# Substitutions in an antibody against a YjbQ family protein

An arginine, long and positively charged, stood near the end of a strand in the target, a bacterial YjbQ family protein. The binder was an antibody Fv. All structures and binding effects described here were computed, and none was measured.

Target sequence: MDTQESNYFCELEIRSAKHSQFLSLTDKIEEEIQHRGWYDGLLHIFIPHTTAGITIQEDADPDVIKDILYVLDRIVPWHDPSYCHTEGNAAAHIKTALLGNSVHCNVKEGRLRLGRWQGIFLCEFDGPRTRKVQLTFLPFNK

Starting antibody: VH: QVQLVQSGAEVKKPGASVKVSCKASGYSDNYYYMHWVRQAPGQGLEWMGEIYASDGDTNYNEKFNTRVTMTRDTSTSTVYMELSSLRSEDTAVYYCVLVPIFSVDGPPNYWGQGTTVTVSS VL: DIQLTQSPSFLSASVGDRVTITCSASTSDALDEWYQQKPGKAPKLLIYTTDNLASGVPSRFSGSGSGTEFTLTISSLQPEDFATYYCHQMDSYLRTFGQGTKLEIK

Predicted starting complex, target first:
């Protein structure tokens, strides 16, 4: 049987198919919360990658994600003669640094306490790739 | 028991278009990629592209980029592949392949039965 | 672009033989899967993630490899194993199949 640490930690794998892509994690995370009995606490969600990040953003209108990707490409072009990174993917690293690699969400009564419009997205900037998503649950009032 | 059921065989003339459907049954969400792979008679497997069922975004093999269009209908769990400006070398069996994006128990994929498309004058 | 080259392209063998098929990639981190295909049928997944046996596949099949070179082995060939075998990469920017290895009974 797994240890107590195993019950409070979960690692997901998710596949991207495009060079730049936001993929919703919300439904999968809700499934993990329910299956693991994570009732009241703080959920930490960490992306252990340097070319993919995470954000909480509007999930109701897909055009919001399209606009975000469009603007990110304008302010961080893929090619710039001043980039020094030899692998040629400096823009992916920069976009990841701008968005960050983790978010925190409250869990109450076994559900994410997201706002009405919010979804949690894995933000791929150098795909297609298989990416890891680490969930760590910190229960309240043990 | 996921099953992929493709539309029936088609005979087309050069210059026409073909649209092949692939219905996923026994798979209740739309968090998967549907790939399309074709095989000409006596030849190997050739990847044509993929569509993400949740949002409809596509990624096409450059060889087909100007001629292939993939779409989906989430209400019927059906994905479509359309190939235009058909040529005799497009004669092949066309397969759909469902690949889930989340992999907890190891990643099976699921193949359709194939759709034979014959392009002849 | 990743190119996958299988060797041999054609193999004639007897029941009971040990058979090895090799897939070479043009870049490292190329190989994910092996498929078996019989005439008139869709390909069947044998091996995923280089060396994991797919559900329902007999234990005489195994995969191995790293870097640019990957191998499918059949330890004791059975009559139902005569088929065409493909290697396939899933993680590249472009999904690619090897050209295939046709395995026939001697």
């Amino acid at each position: 049987m797994d240890t107590q640490e195993s019950n409070y930690f979960c690692e997901l794998e998710i596949r991207s198919a495009k060079h730049s892509q936001f993929l919703s994690l919300t439904d999968k995370i809700e499934e993990e919360i329910q299956h693991r009995g994570w009732y009241d606490g703080l959920l930490h969600i960490f992306i252990p990658h340097t070319t993919a990040g995470i954000t909480i953003q509007e999930d109701a209108d897909p055009d919001v994600i399209k606009d975000i990707l469009y603007v990110l490409d304008r302010i961080v072009p893929w090619h710039d003669p001043s980039y020094c990174h030899t692998e040629g993917n400096a823009a992916a690293h920069i976009k990841t640094a701008l968005l960050g690699n983790s978010v925190h969400c409250n869990v109450k009564e076994g559900r994410l306490r997201l706002g009405r419009w919010q979804g949690i997205f894995l933000c791929e900037f150098d795909g297609p790739r298989t990416r890891k998503v680490q969930l760590t649950f910190l229960p309240f009032n043990k | 028991q996921v099953q992929l059921v493709q539309s029936g065989a088609e005979v087309k003339k050069p210059g026409a278009s073909v649209k092949v459907s692939c219905k996923a049954s026994g798979y209740s969400d739309n968090y998967y990629y549907m790939h399309w792979v074709r095989q000409a008679p006596g030849q190997g497997l050739e990847w044509m592209g993929e569509i993400y069922a949740s949002d409809g975004d596509t990624n096409y093999n450059e060889k087909f980029n100007t001629r292939v269009t993939m779409t989906r209908d989430t209400s019927t769990s059906t994905v479509y592949m359309e190939l235009s400006s058909l040529r005799s070398e497009d004669t092949a069996v066309y397969y759909c392949v469902l690949v889930p994006i989340f992999s907890v128990d190891g990643p099976p994929n699921y193949w359709g039965q194939g759709t034979t498309v014959t392009v002849s004058s | 672009d990743i190119q996958l080259t299988q060797s041999p392209s054609f193999l004639s063998a007897s029941v009971g033989d040990r058979v090895t098929i090799t897939c070479s990639a043009s870049t490292s981190d190329a190989l994910d899967e092996w498929y078996q295909q019989k005439p008139g049928k869709a390909p069947k997944l044998l091996i995923y993630t280089t060396d994991n046996l797919a559900s329902g596949v007999p234990s005489r099949f195994s995969g191995s490899g790293s870097g640019t070179e990957f191998t499918l082995t059949i330890s004791s060939l059975q009559p139902e194993d005569f088929a065409t075998y493909y290697c396939h990469q899933m993680d590249s920017y472009l999904r690619t199949f090897g050209q295939g290895t046709k395995l026939e009974i001697k």

Numbering is sequential along each chain. Antibody residues are labelled heavy or light, and all others are the target's.

Initially, heavy I101 in CDR-H3 formed a backbone hydrogen bond with that arginine, R15, while heavy Y33 lay against R15 and A17. Heavy F102 nestled among I14, L25 and K28. Each mutant was built on the baseline, the best design so far.

## 1. Heavy P108T and light D91S

Binding was evaluated for heavy P108T with light D91S, which helped in the prediction. Position 108 in heavy CDR-H3 made no stable contact either way, and light S91, like the aspartate, only grazed P128. The gains lay elsewhere: R15 acquired packing from heavy P107, a hydrogen bond from heavy N109 and a salt bridge from light E33. Removing a proline and a charge may have let the loops settle around it. Both substitutions entered the baseline.

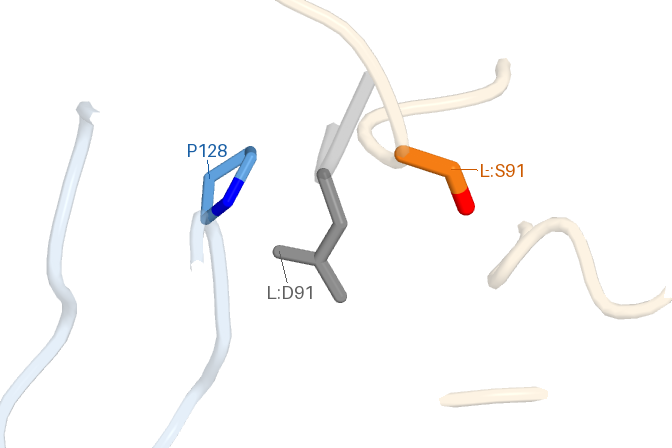
Light D91S near P128, with the old binder laid onto the new pose (old side chain gray, new orange, target residues blue). Only one of the repeated predictions is pictured each time, with dashes for its possible hydrogen bonds; a bond that most other predictions lack is treated as absent in the text.

## 2. Heavy D57V, light L31Q and light R95Y

Heavy D57V, light L31Q and light R95Y together seemed highly unfavorable to predicted binding. No reliable pose emerged. Heavy D57 had formed a salt bridge with K18, which valine could not replace. Light R95 had bonded to the A17 backbone and rested on P128, while light L31 had no stable contact. The lost charge pair was one plausible cause.

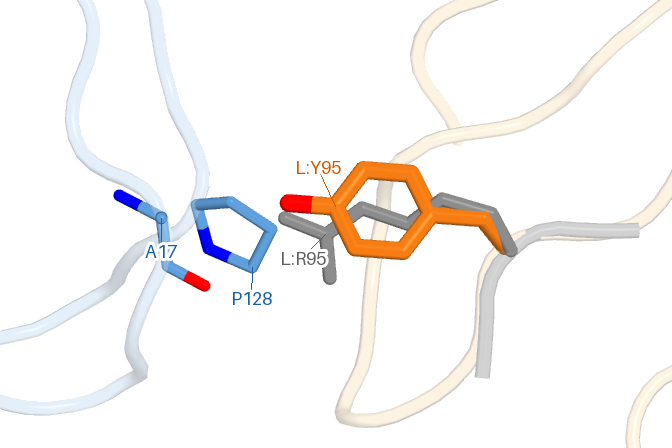
Light R95Y near A17 and P128, with the mutant laid onto the earlier pose.

## 3. Heavy V99Y and F102Q

In this binder, heavy V99Y with F102Q sharply reduced predicted binding. The complex could not be modelled with confidence. Heavy V99 had packed against R15, and heavy F102 against I14, L25 and K28. Tyrosine may have crowded the arginine, or polar glutamine may have suited the largely nonpolar patch poorly.

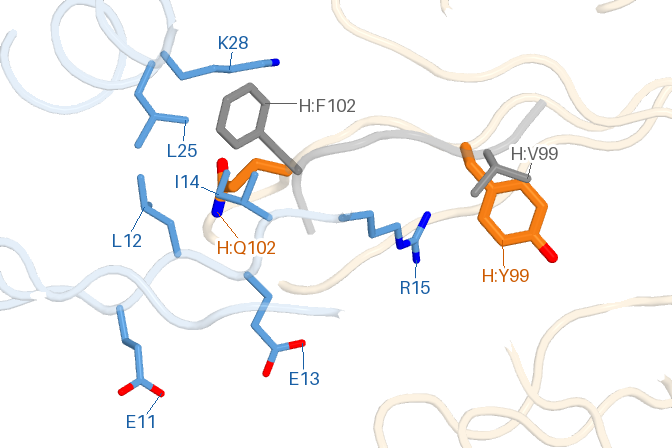
Heavy F102Q and V99Y beside target E11 to R15, L25 and K28.

## 4. Heavy P107V and light N52E

The binder was altered by heavy P107V and light N52E, and its modelled grip tightened. Heavy V107 kept the proline's contact with R15 and extended it to E13. In CDR-L2, where asparagine had made no lasting contact, light E52 formed a salt bridge with K132, despite lying near the like-charged E13. Light Y48 also gained a hydrogen bond to E13. These additions apparently outweighed losses at heavy Y33, Y52 and I101, and both substitutions were kept.

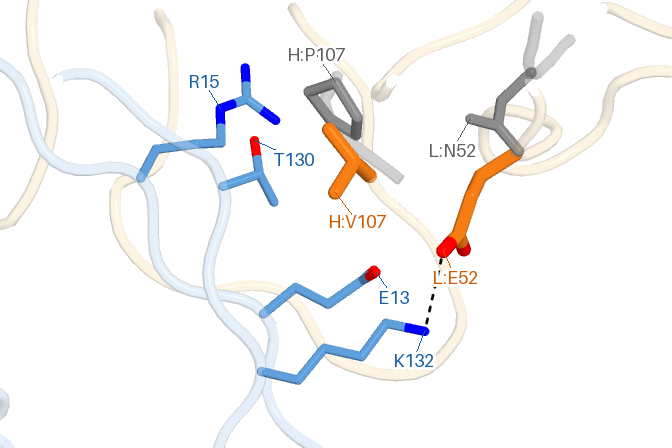
Heavy P107V and light N52E with E13, R15, T130 and K132.

## 5. Heavy Y31N and V99G

As far as predicted binding went, heavy Y31N with V99G was severely detrimental. No dependable pose remained. Heavy Y31 in CDR-H1 had hydrogen-bonded to D27, which shorter asparagine might not reach, and glycine removed the side chain lying against R15. Larger and smaller replacements for heavy V99 had now both fared badly, suggesting a close fit, though neither was tested alone.

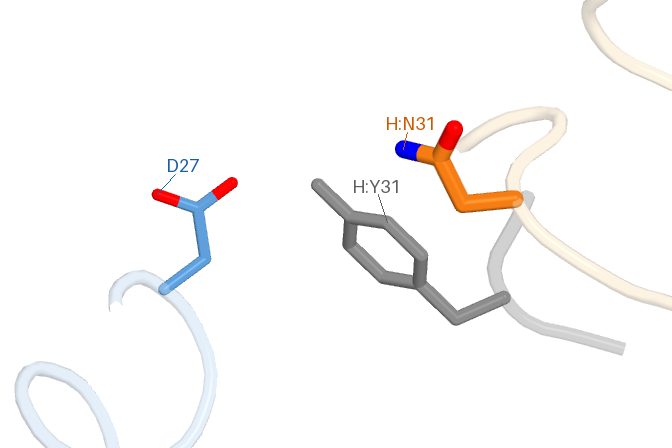
Heavy Y31N near D27, with the mutant laid onto the earlier pose.

## 6. Light L31I and T49A

Judged against the baseline, light L31I with T49A conferred essentially no change in predicted binding. Light I31 lost the leucine's packing on R129, while light A49 brushed T130 as threonine had. Both contacts appeared peripheral, and the baseline stood.

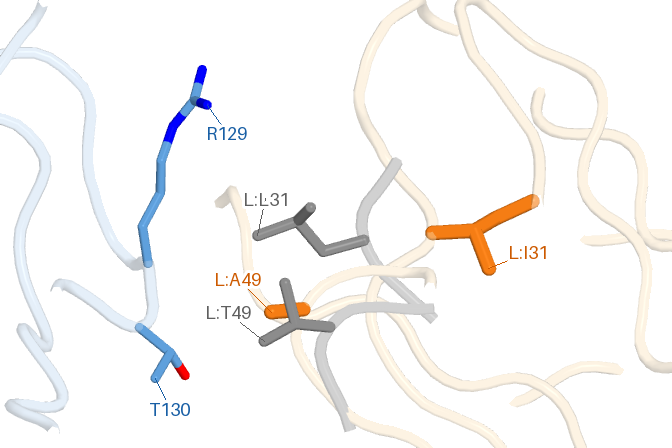
Light L31I and T49A near R129 and T130.

## 7. Heavy S103A and light R95Y

Binding was evaluated for heavy S103A with light R95Y, which hurt in the model. Heavy A103 preserved the backbone hydrogen bond with E13, and light Y95 bonded to the backbone of A17, which arginine had only skimmed in this baseline. However, heavy V107 lost its packing on E13, and light Y48 on T130. The cost may have been indirect.

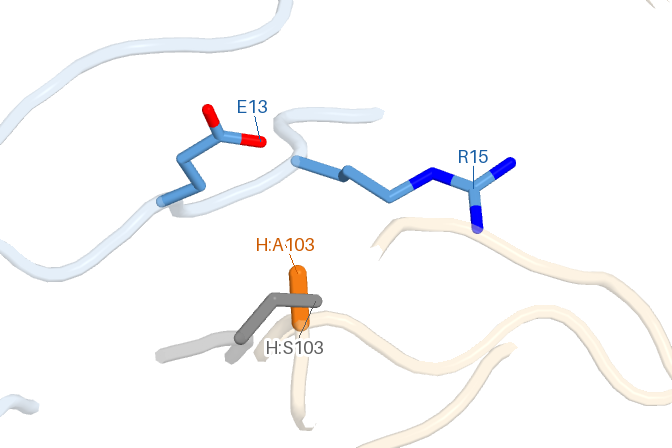
Heavy S103A beside E13 and R15.

## 8. Heavy P100L and light Y48M

Heavy P100L with light Y48M seemed strongly unfavorable to computed binding. The mutant had no trustworthy pose. The backbone of heavy P100 had hydrogen-bonded to R15, perhaps positioned by the rigid proline ring. Light Y48, a framework residue, had packed on E13 and T130 and bonded to E13 through a hydroxyl that methionine lacks.

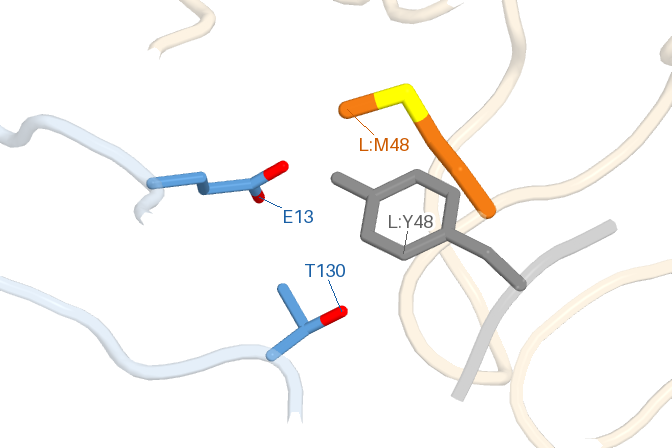
Light Y48M near E13 and T130.

## 9. Heavy P100F and light S92G

In this binder, heavy P100F with light S92G greatly reduced predicted binding. Again the pose was uncertain. Light S92 had made only glancing contact with P128, so suspicion fell on losing the proline that bonded to R15, a change shared with the preceding mutant. Added flexibility from glycine could also have contributed.

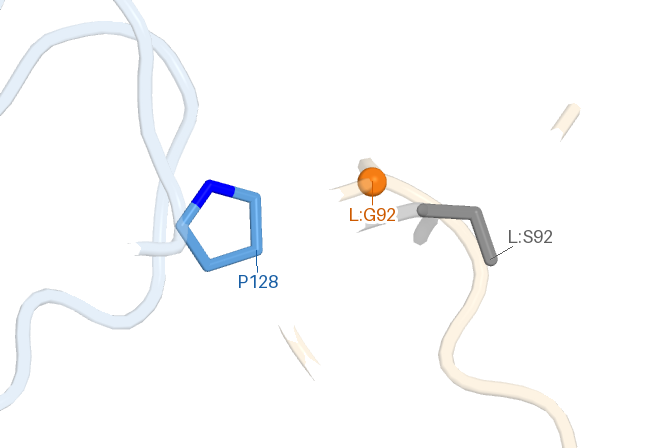
Light S92G near P128.

## 10. Heavy S103G, heavy N109T and light Y93H

The binder received heavy S103G, heavy N109T and light Y93H, and its predicted grip loosened. Heavy G103 kept the backbone bond to E13, but heavy T109 lost the asparagine's hydrogen bond to R15, perhaps for lack of reach. Light H93 gave up a faint contact with H19, and light Y48 slipped off T130.

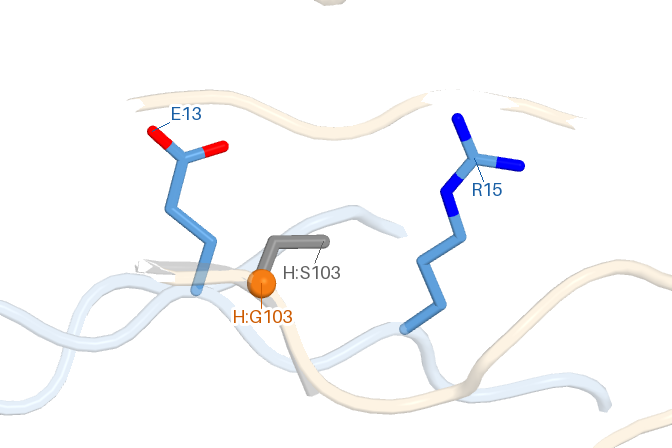
Heavy S103G beside E13 and R15.

## 11. Heavy G106R and light Y48R

For predicted binding, heavy G106R with light Y48R was detrimental. Heavy R106 found no stable partner where glycine had grazed E13. Light R48 formed a salt bridge with E13 but lost the tyrosine's packing on E13 and T130, and heavy V107 also left E13. Despite contacts regained by heavy Y33, Y52 and I101, a charge pair seemed a poor exchange for the aromatic ring.

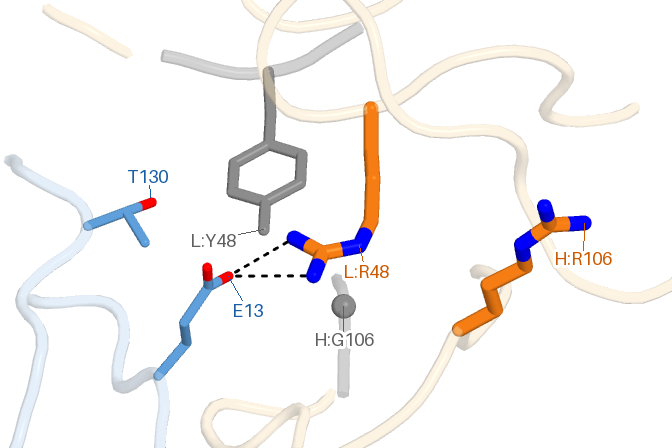
Light Y48R and heavy G106R near E13 and T130.

## 12. Heavy Y31Q and T108G

Judged against the baseline, heavy Y31Q with T108G conferred diminished predicted binding. Heavy Q31 lost the hydrogen bond to D27, and heavy G108 lost a slight contact with R15. Heavy V107 also withdrew from R15, and heavy I101 from L23, suggesting that glycine had loosened CDR-H3.

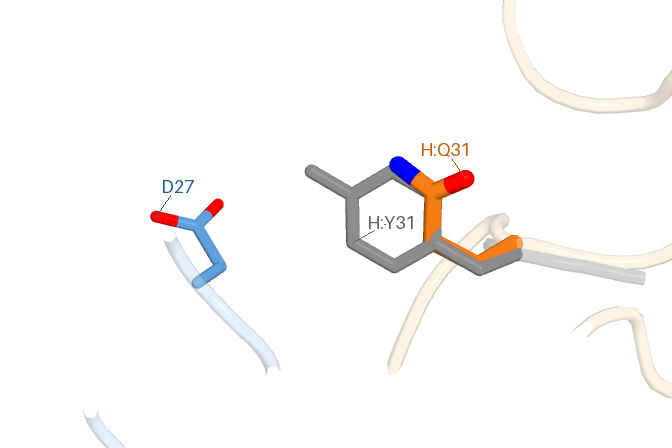
Heavy Y31Q near D27.

## 13. Heavy Y31F, heavy S103D and light L31V

Binding was evaluated for heavy Y31F, heavy S103D and light L31V, which hurt badly in the prediction. Lacking a hydroxyl, heavy F31 merely brushed D27, and light V31 lost contact with R129. Heavy D103 retained the backbone bond but placed an acid near acidic E13. Heavy V107 and N109 both lost their hold on R15, possibly the costliest consequence.

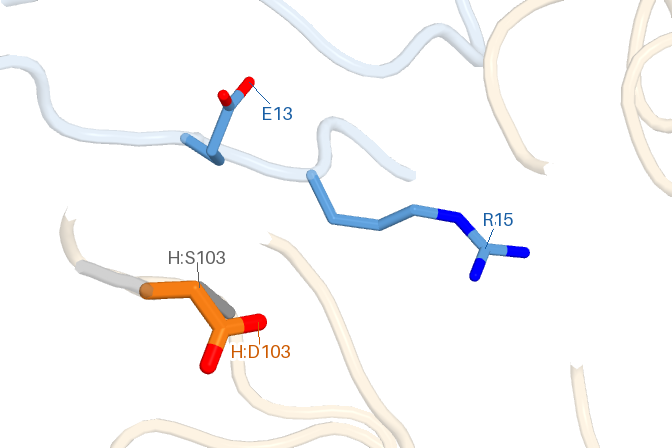
Heavy S103D beside E13 and R15.

## 14. Light T49A and R95F

Light T49A with R95F seemed very unfavorable to modelled binding. No convincing pose was found. Light T49 had only skimmed T130, and light R95 had done likewise at A17 and P128, so the contacts did not explain the result. Since light T49A was tolerated in mutant 6, phenylalanine was the likelier cause.

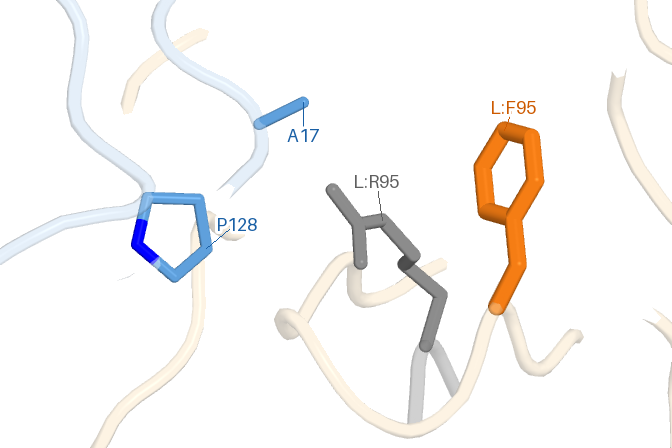
Light R95F near A17 and P128.

## 15. Heavy F102Y, light D29E and light S92E

In this binder, heavy F102Y, light D29E and light S92E boosted predicted binding. Heavy Y102 kept a ring against I14 and K28 and added a hydrogen bond to the S24 backbone. Light E92, replacing a serine that grazed P128, packed on K18 and H19 and bonded to the H19 backbone, a setting that plausibly suited a long, acidic side chain. Light E29 lost a faint contact with E87. Heavy V104 gained packing on E32, while the bond from heavy Y31 to D27 disappeared and so appeared dispensable. All three substitutions were kept.

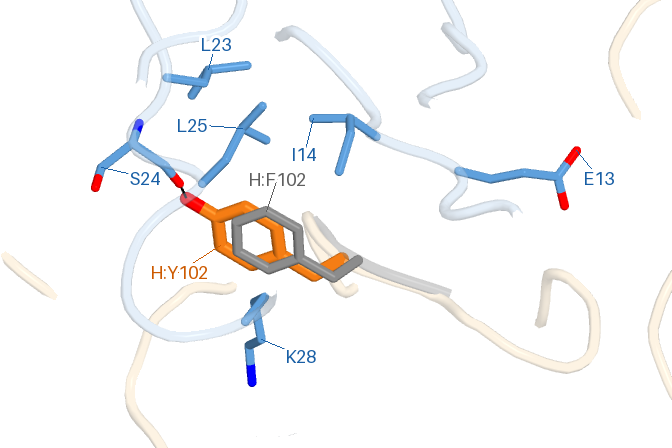
Heavy F102Y among E13, I14, L23, S24, L25 and K28.

## 16. Heavy Y52I and light M90K

The binder was altered by heavy Y52I and light M90K, and its computed grip tightened. Heavy I52 in CDR-H2 brushed K18, where tyrosine had no stable contact, and light K90 packed on P128 as methionine had. Heavy Y33 regained packing on R15 and bonds to the R15 and A17 backbones, perhaps given room by the smaller isoleucine. Light E52 was also no longer close to E13. Both substitutions were kept.

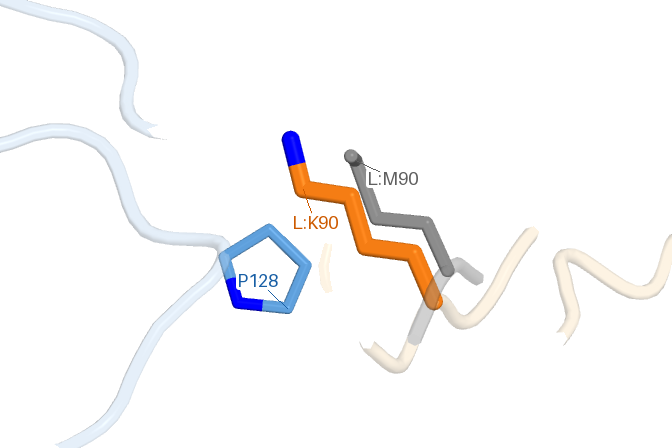
Light M90K beside P128.

## The resulting design

Mutant 16 was the best overall, with a confidently modelled interface and far better predicted binding than the starting antibody. It carried heavy Y52I, F102Y, P107V and P108T, and light D29E, N52E, M90K, D91S and S92E.

Final antibody: VH: QVQLVQSGAEVKKPGASVKVSCKASGYSDNYYYMHWVRQAPGQGLEWMGEIIASDGDTNYNEKFNTRVTMTRDTSTSTVYMELSSLRSEDTAVYYCVLVPIYSVDGVTNYWGQGTTVTVSS VL: DIQLTQSPSFLSASVGDRVTITCSASTSEALDEWYQQKPGKAPKLLIYTTDELASGVPSRFSGSGSGTEFTLTISSLQPEDFATYYCHQKSEYLRTFGQGTKLEIK

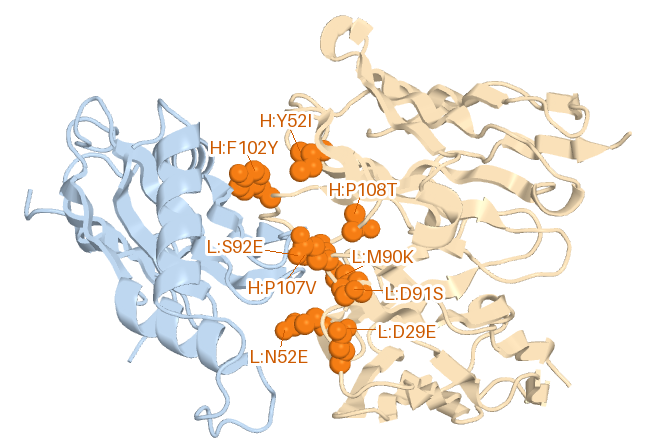
The final complex, with the target pale blue, the binder pale orange and side chains differing from the start as orange spheres.

## What the target wanted

The predictions favored a CDR-H3 paired with the target strand, with heavy I101 and S103 bonding backbone to backbone with R15 and E13. Around R15 they favored compact valines at heavy 99 and 107, proline at heavy 100, and hydrogen bonds from heavy Y33, T108 and N109. Tyrosines suited heavy 102, against I14 and K28, and light 48, against E13 and T130, each offering both a ring and a hydroxyl.

At the rim, the favored design met lysines with acids: heavy D29 at K28, heavy D57 and light E92 at K18, and light E52 at K132. The models disfavored mutants that replaced heavy V99, P100 or S103, put glycine into CDR-H3, removed the ring at heavy 102 or light 48, or made light R95 aromatic. Because substitutions always came in groups, these preferences for single positions remained inferences.